# A helical minibinder against a NERD domain-containing protein

The starting design was an 83-residue helical minibinder set against the strands and loops of a NERD domain-containing protein from the thioautotrophic gill symbiont of Bathymodiolus thermophilus.

Target sequence: MMFEKFFDTPGKYQYRYKDCCRDIDLIEQQQNQEHTIVFDVEKKIECFDLKPLVSNIKNVKVCDYVLINHTDKKILFCELKNAKDKSDAIKQLRHSKNIVDCLINILDSNISYKRGYVVINKKSLNKGNTRKKWKLISGKHFKYIYTGRTSINFDKLNYE

Starting design: MSPMEQANLAVVDEQLAEVRRMLDAGANPNIAASRLNAARTRLRLVVRRLRRSGRGTPEEWALLRRLRRRGERLLRRVRRAQQ

This is the structural model for those sequences.
């Protein structure tokens, strides 16, 4: 696995899921609230939390989850955020992309991964709305999907 | 039914049981709601994929309907607890 080459203690930074035989729940918890998005996946997906890697770096915030399919060479950056905080979400996605790009370049600059970006509206998750459309938005640094759906198909997102 | 879908339904069953236990214990209804929404979402994915395949047996559909009804009963309990 890619990031195991950096860490002798791989469970510290990374793996919510290594060998999925079912759909994946990604959970964001705060004080008296919990938000869950269900990812429709069939293949092996590594799901990482990058926060421990950058916890001692000032002014760096990473997204909630990074999901990687190594077979299809797809990386998904995923952030759960309230609508009013979308600009903060984009910053977190960009920081996470830069960190992952740096690690890939150190490990193996010859492997090309396609990247996708999604911002999930947290309030829509708790309403159980399954019919809200997602939007593909052309941002300054990358295109990203903004969605309020309670489930996301990993393979049907926008990867470039 | 594929092993993936069997695994998904086992997760749904456990998630619904957990929501039930949370409600019985008077746990935070907003957290129970989130977990219930996750369970119901997972079930909808299984239903959609089985319908798309065209290969669901009557026994499989009966199981899915029982899980759906169980989820709907828990949803009414969660909503009352949130009031």
């Amino acid at each position: 696995m890619m990031f195991e080459k950096f860490f002798d203690t791989p469970g510290k930074y990374q793996y919510r899921y290594k060998d999925c035989c079912r759909d994946i729940d990604l959970i964001e918890q705060q004080q008296n609230q919990e938000h869950t998005i269900v990812f429709d996946v069939e293949k092996k997906i590594e799901c990482f939390d990058l926060k421990p890697l950058v916890s001692n770096i000032k002014n760096v915030k990473v997204c909630d989850y990074v999901l990687i399919n190594h077979t299809d060479k797809k990386i998904l950056f995923c952030e759960l955020k309230n609508a009013k905080d979308k600009s903060d979400a984009i910053k977190q996605l960009r920081h996470s992309k830069n960190i992952v790009d740096c690690l890939i370049n150190i490990l193996d600059s010859n492997i090309s991964y396609k990247r996708g970006y999604v911002v999930i509206n947290k309030k829509s998750l708790n309403k159980g709305n399954t019919r809200k459309k997602w939007k593909l938005i052309s941002g300054k640094h990358f295109k990203y999907i903004y969605t309020g759906r309670t489930s996301i198909n990993f393979d049907k997102l926008n990867y470039e | 039914m594929s092993p993936m879908e069997q695994a998904n339904l086992a997760v749904v069953d456990e998630q619904l049981a957990e929501v039930r236990r949370m409600l019985d214990a008077g746990a935070n209804p907003n957290i129970a709601a989130s977990r219930l929404n996750a369970a119901r979402t997972r079930l909808r994915l299984v239903v959609r994929r089985l319908r798309r395949s065209g290969r669901g047996t009557p026994e499989e559909w009966a199981l899915l309907r029982r899980l759906r009804r169980r989820g709907e009963r828990l949803l009414r309990r969660v909503r009352r607890a949130q009031q």

Helix 1 of the binder lay beside the target's C21–D23 loop. Helix 2 ran across the target's E34, T36 and V38, and its arginines formed salt bridges with the target's D23, D25, E34 and D40.

All structures and shifts in binding described here were computed predictions, not experimental observations. Each design was made from, and compared with, the best one so far, called the baseline.

## Helix 2 and the acidic surface

The first design changed R to F at position 42, L to A at position 45 and R to A at position 49. The binder's R42 had paired with the target's D25 and hydrogen-bonded to its D23 backbone, L45 had rested against target D40 and S151, and R49 had bridged target D23 and D40. Predicted binding was greatly reduced. The binder could not be placed reliably, probably because so much charge pairing and packing had gone at once.

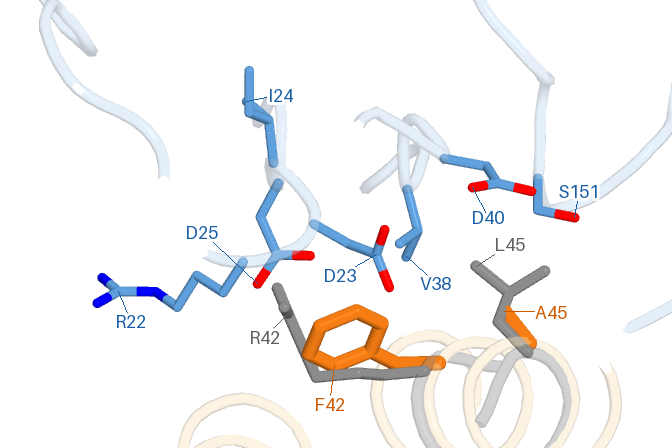
R to F at position 42 and L to A at position 45, overlaid on the earlier pose, with old side chains gray, new ones orange and target residues, including D23, D25 and D40, blue. In every panel, a dashed line is a polar contact in that particular model; the text counts only contacts that most of the models share.

The next design changed A to L at position 38, R to H at position 44 and L to V at position 45. On the target, the alanine had touched T36, the arginine had hydrogen-bonded to T150, and the leucine had met D40 and S151. Predicted binding was essentially unchanged, and the baseline stayed. L38 reached the target's D25 and I27 as well, while H44 lost its bond and V45 kept only target D40. Gains and losses may have cancelled.

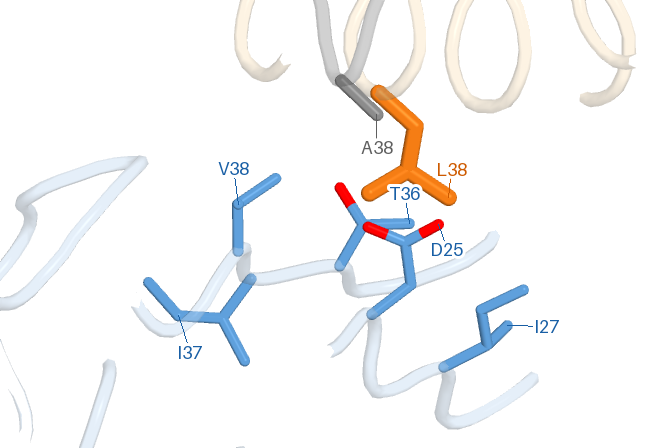
A to L at position 38, with target D25, I27 and T36.

## The C21–D23 loop and its neighboring strands

A change of M to H at position 4 replaced a helix 1 residue that had leaned on the target's C21 and E42. This design outperformed the baseline in silico and took its place. H4 lay against target C21 and R22 and hydrogen-bonded to the C21 backbone and to D23. A ring capable of hydrogen bonding plausibly suited this polar loop better than methionine did.

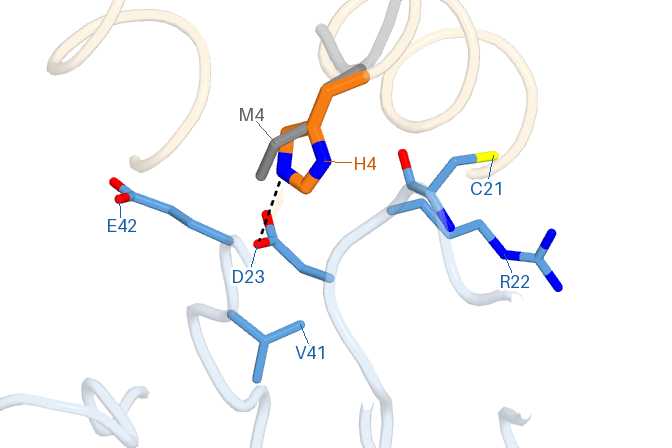
M to H at position 4, with target C21, R22 and D23.

Another design combined P to R at position 3, S to T at position 34 and R to K at position 42. The proline had grazed target C21, the serine had bonded to target T36 and the E34 backbone, and the arginine had engaged target D23 and D25. Predicted binding fell sharply. K42 kept the D25 salt bridge but lost D23, T34 lost the T36 bond, and R3 remained peripheral. Lysine lacks arginine's broad hydrogen-bonding head, a possible cause, though its effect was not isolated.

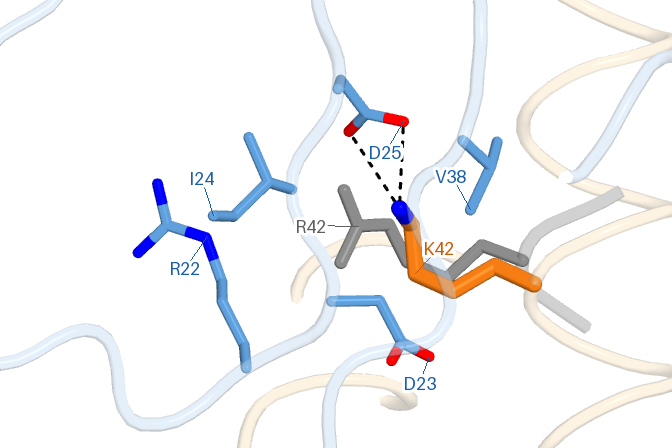
R to K at position 42, with target R22, D23 and D25.

Next came A to I at position 7 and A to G at position 38. A7 had only brushed the target's C21 and R22, while A38 had sat against its T36. The design underperformed in silico. I7 made fuller contact with the loop, but G38 scarcely reached the target. Glycine may have cost both packing and helix stability, although the isoleucine could have contributed.

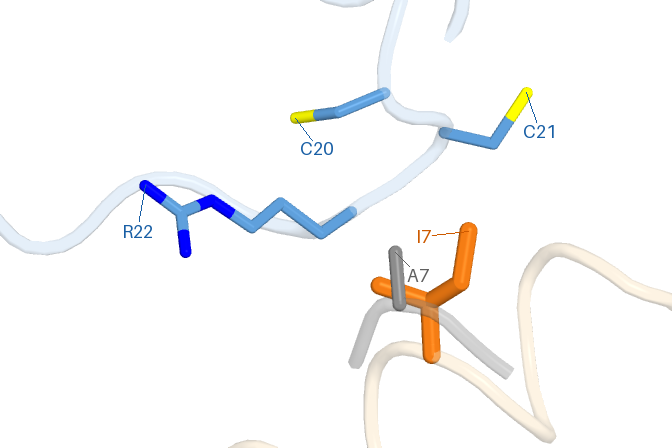
A to I at position 7, with target C20, C21 and R22.

A single change, N to S at position 8, shortened a residue that had touched target R22 and hydrogen-bonded to both the backbone and side chain of target D23. A large reduction in predicted binding followed. S8 hardly reached D23, the binder's H4 lost its bond to that residue, and its V11 left target R22. Serine was probably too short to hold the loop in the same way.

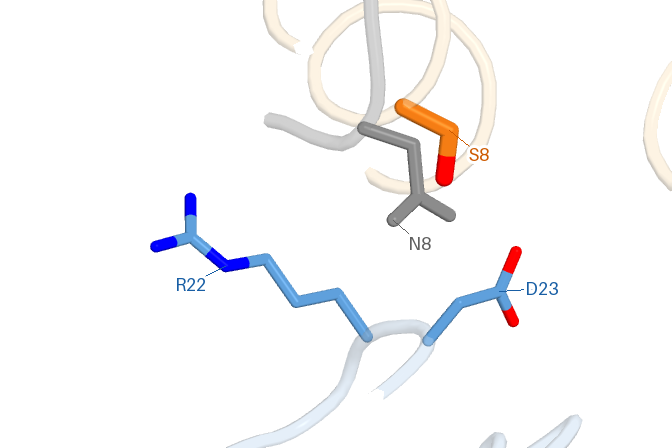
N to S at position 8, with target R22 and D23.

## Helix 2 along T36, L125 and T150

The following design changed A to P at position 7, S to N at position 34 and N to R at position 37. A7 had skimmed target C21 and R22, S34 had bonded to target E34 and T36, and N37 had lightly touched target L125 and T150. Predicted binding improved, and all three changes were carried forward.

N34 hydrogen-bonded to the backbones and side chains of target E34 and T36 and touched target H35. R37 reached the backbones of target T36 and L125, and P7 rested on target R22. The greater reach of the new polar side chains likely outweighed the loss of bonds from H4 to target D23 and from T41 to target T150, but no single change could be credited.

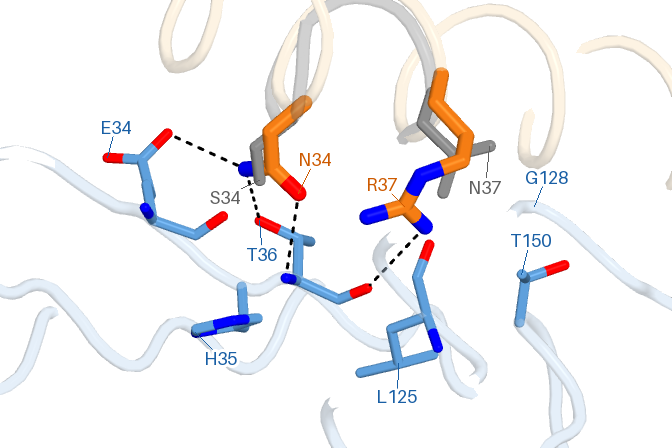
S to N at position 34 and N to R at position 37, with target E34, H35, T36 and L125.

Then came R to L at position 44 and E to D at position 60. R44 by now made only glancing contact with target T130 and T150, and E60, on helix 3, had no lasting target partner. The pair outperformed the baseline in silico and was kept. Neither new residue engaged the target steadily, so the contacts did not explain the gain.

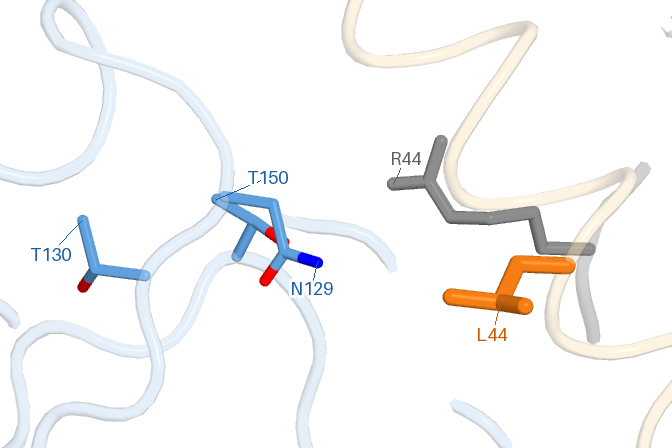
R to L at position 44, with target N129, T130 and T150.

A further design changed L to S at position 44 and L to V at position 45. Only L45 had been in steady contact, with target D40 and S151. Predicted binding was reduced. V45 lost S151, and the binder's N28 and N34 lost contacts, though some packing appeared elsewhere. Both replacements favor helices less than leucine and may have loosened helix 2. Valine had been tolerated in an earlier combination, so it could not be blamed alone.

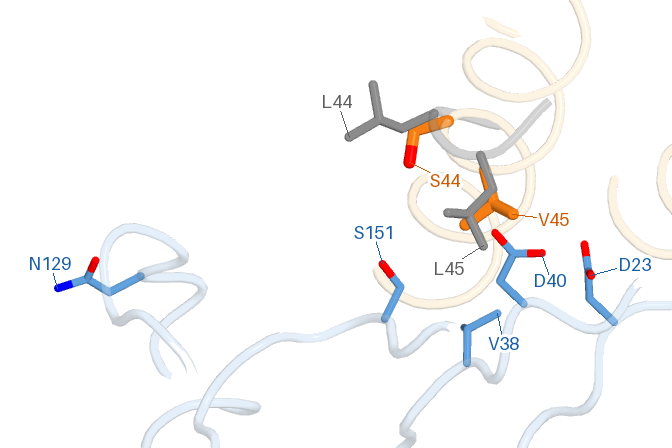
L to S at position 44 and L to V at position 45, with target V38, D40 and S151.

## The D23 and N32–T36 sides of the interface

The change of N to S at position 8 recurred on this baseline, where N8 simply rested against target D23. The design underperformed in silico. S8 hydrogen-bonded to D23, but the binder's R42 traded its bond to the D23 backbone for a salt bridge, its R49 came near the like-charged target R22, and its R52 lost a salt bridge to target E42. The new bond apparently did not repay this rearrangement.

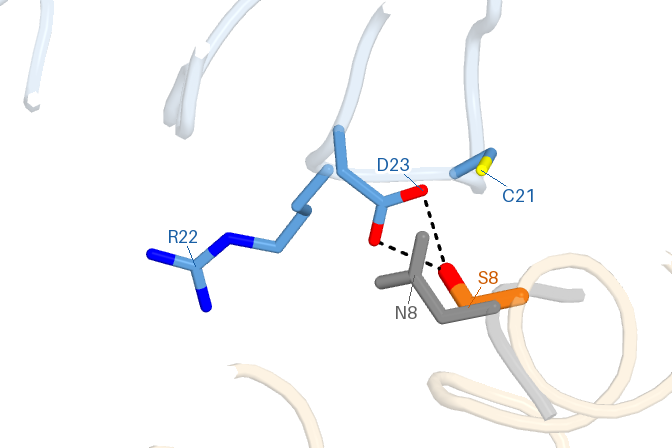
N to S at position 8, with target C21, R22 and D23.

The next design carried only A to L at position 38, where alanine had lain against target T36. Predicted binding was strongly reduced. Leucine again added contacts with target D25 and I27, but N34 lost a bond to target E34 and its contact with H35, and N28 lost its bond to the target's N32 backbone. Bulk that had been tolerated in a design with S34 may have disturbed the network around N34.

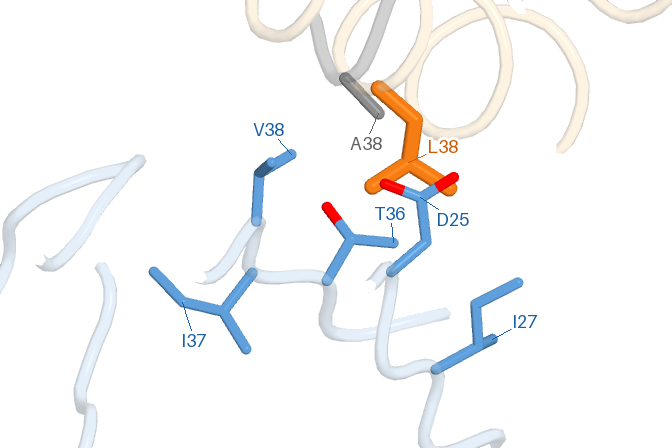
A to L at position 38, with target D25, I27, T36 and V38.

Another design paired N to S at position 8 with A to V at position 32. N8 had touched target D23, whereas A32 had no persistent target contact. It underperformed by a wide margin in silico. S8 bonded to D23 and V32 found no partner, while the binder's N28, N34 and R52 lost polar contacts. Disturbances on both sides of the interface may have added up.

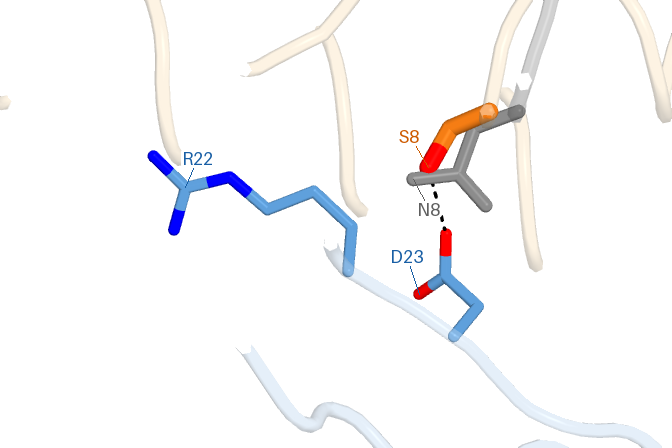
N to S at position 8, with target R22 and D23.

Three changes then came together: E to D at position 5, N to S at position 8 and E to A at position 59. Of the old residues, only N8 had a steady target contact, with D23. Predicted binding dropped steeply. D5 grazed target R22, S8 bonded to target D23, and A59 stayed out of contact. Again the binder's R49 approached target R22 and its R52 lost target E42, suggesting poorer charge matching.

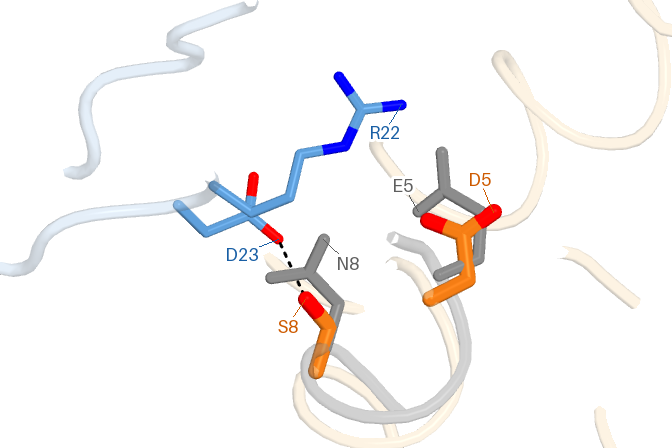
N to S at position 8 and E to D at position 5, with target R22 and D23.

Taken alone, E to D at position 5 shortened a side chain with no regular target partner. Predicted binding was about the same, and the change was not kept. D5 lay near the like-charged target D23, seemingly at little cost.

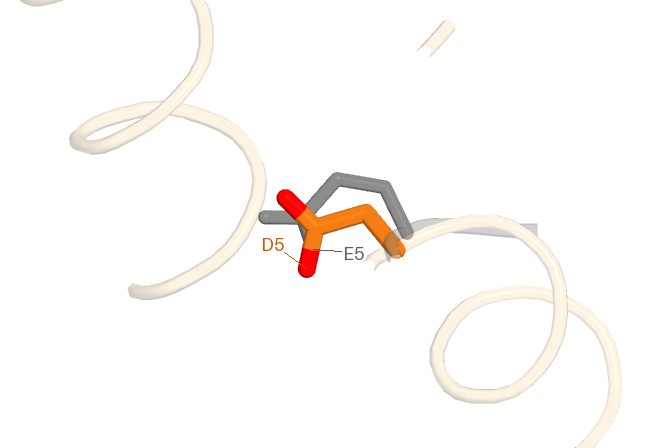
E to D at position 5, with no target residue close enough to draw.

A design with only A to V at position 32 likewise altered a residue without steady target contact. It underperformed the baseline in silico. V32 also stayed off the target, yet N28 lost its bond to target N32 and T41 parted from target S151. The branched valine may have acted indirectly, by distorting helix 2 or its packing within the binder.

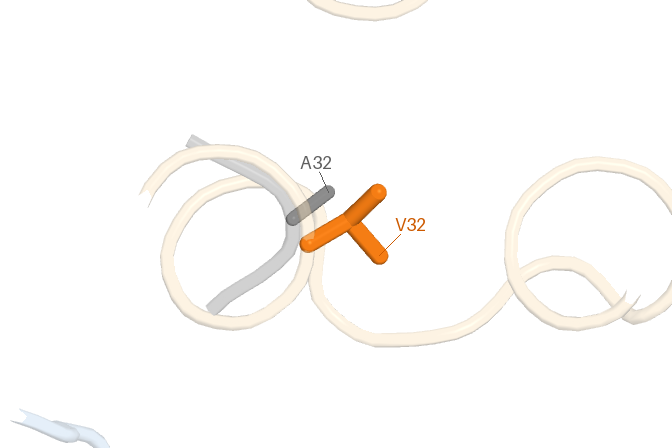
A to V at position 32, with no target residue close enough to draw.

E to D at position 5 was also combined with N to S at position 8, replacing the unengaged glutamate and the asparagine beside target D23. Predicted binding was much reduced. D5 made no stable target contact, while S8 bonded to D23 and the shifts at the binder's R49 and R52 returned. The contacts did not clearly explain why the pair fared worse than serine alone on this baseline.

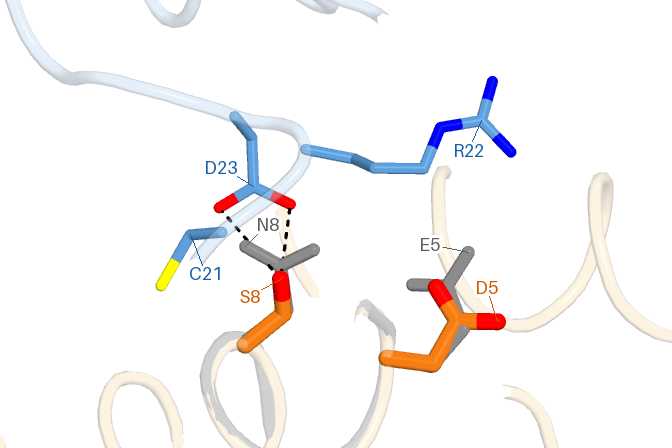
E to D at position 5 and N to S at position 8, with target C21, R22 and D23.

## The interface as a whole

The best design carried H4, P7, N34, R37, L44 and D60. It far outperformed the starting design in silico, and its interface was modelled with confidence.

Final design: MSPHEQPNLAVVDEQLAEVRRMLDAGANPNIAANRLRAARTRLLLVVRRLRRSGRGTPEDWALLRRLRRRGERLLRRVRRAQQ

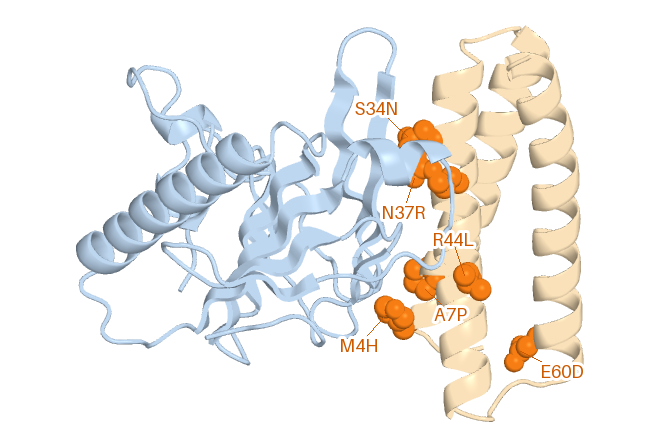
The final complex, with the target pale blue, the binder pale orange and side chains that differ from the start as orange spheres.

The predictions favored a binder whose helix 2 met the target's acidic residues with arginines: R35 at target E34, R42 at target D25 and the D23 backbone, R49 at target D23 and D40, and R52 at target E42. They also favored polar side chains able to reach exposed target backbone, as the binder's N28, N34 and R37 did. Among these, its I31, a small A38, T41 and L45 supplied the packing.

On helix 1, asparagine was preferred at position 8, beside target D23, and Q15 bonded to target D25. Histidine at position 4 helped when introduced, although neither it nor P7 remained a steady contact in the final model.

The predictions argued against serine at position 8, valine at position 32 and, in the final setting, leucine at position 38. Combinations that removed R42, put glycine at position 38 or shortened both L44 and L45 also fared poorly. A new local contact was no assurance of better predicted binding, particularly when hydrogen bonds and salt bridges elsewhere were lost with it.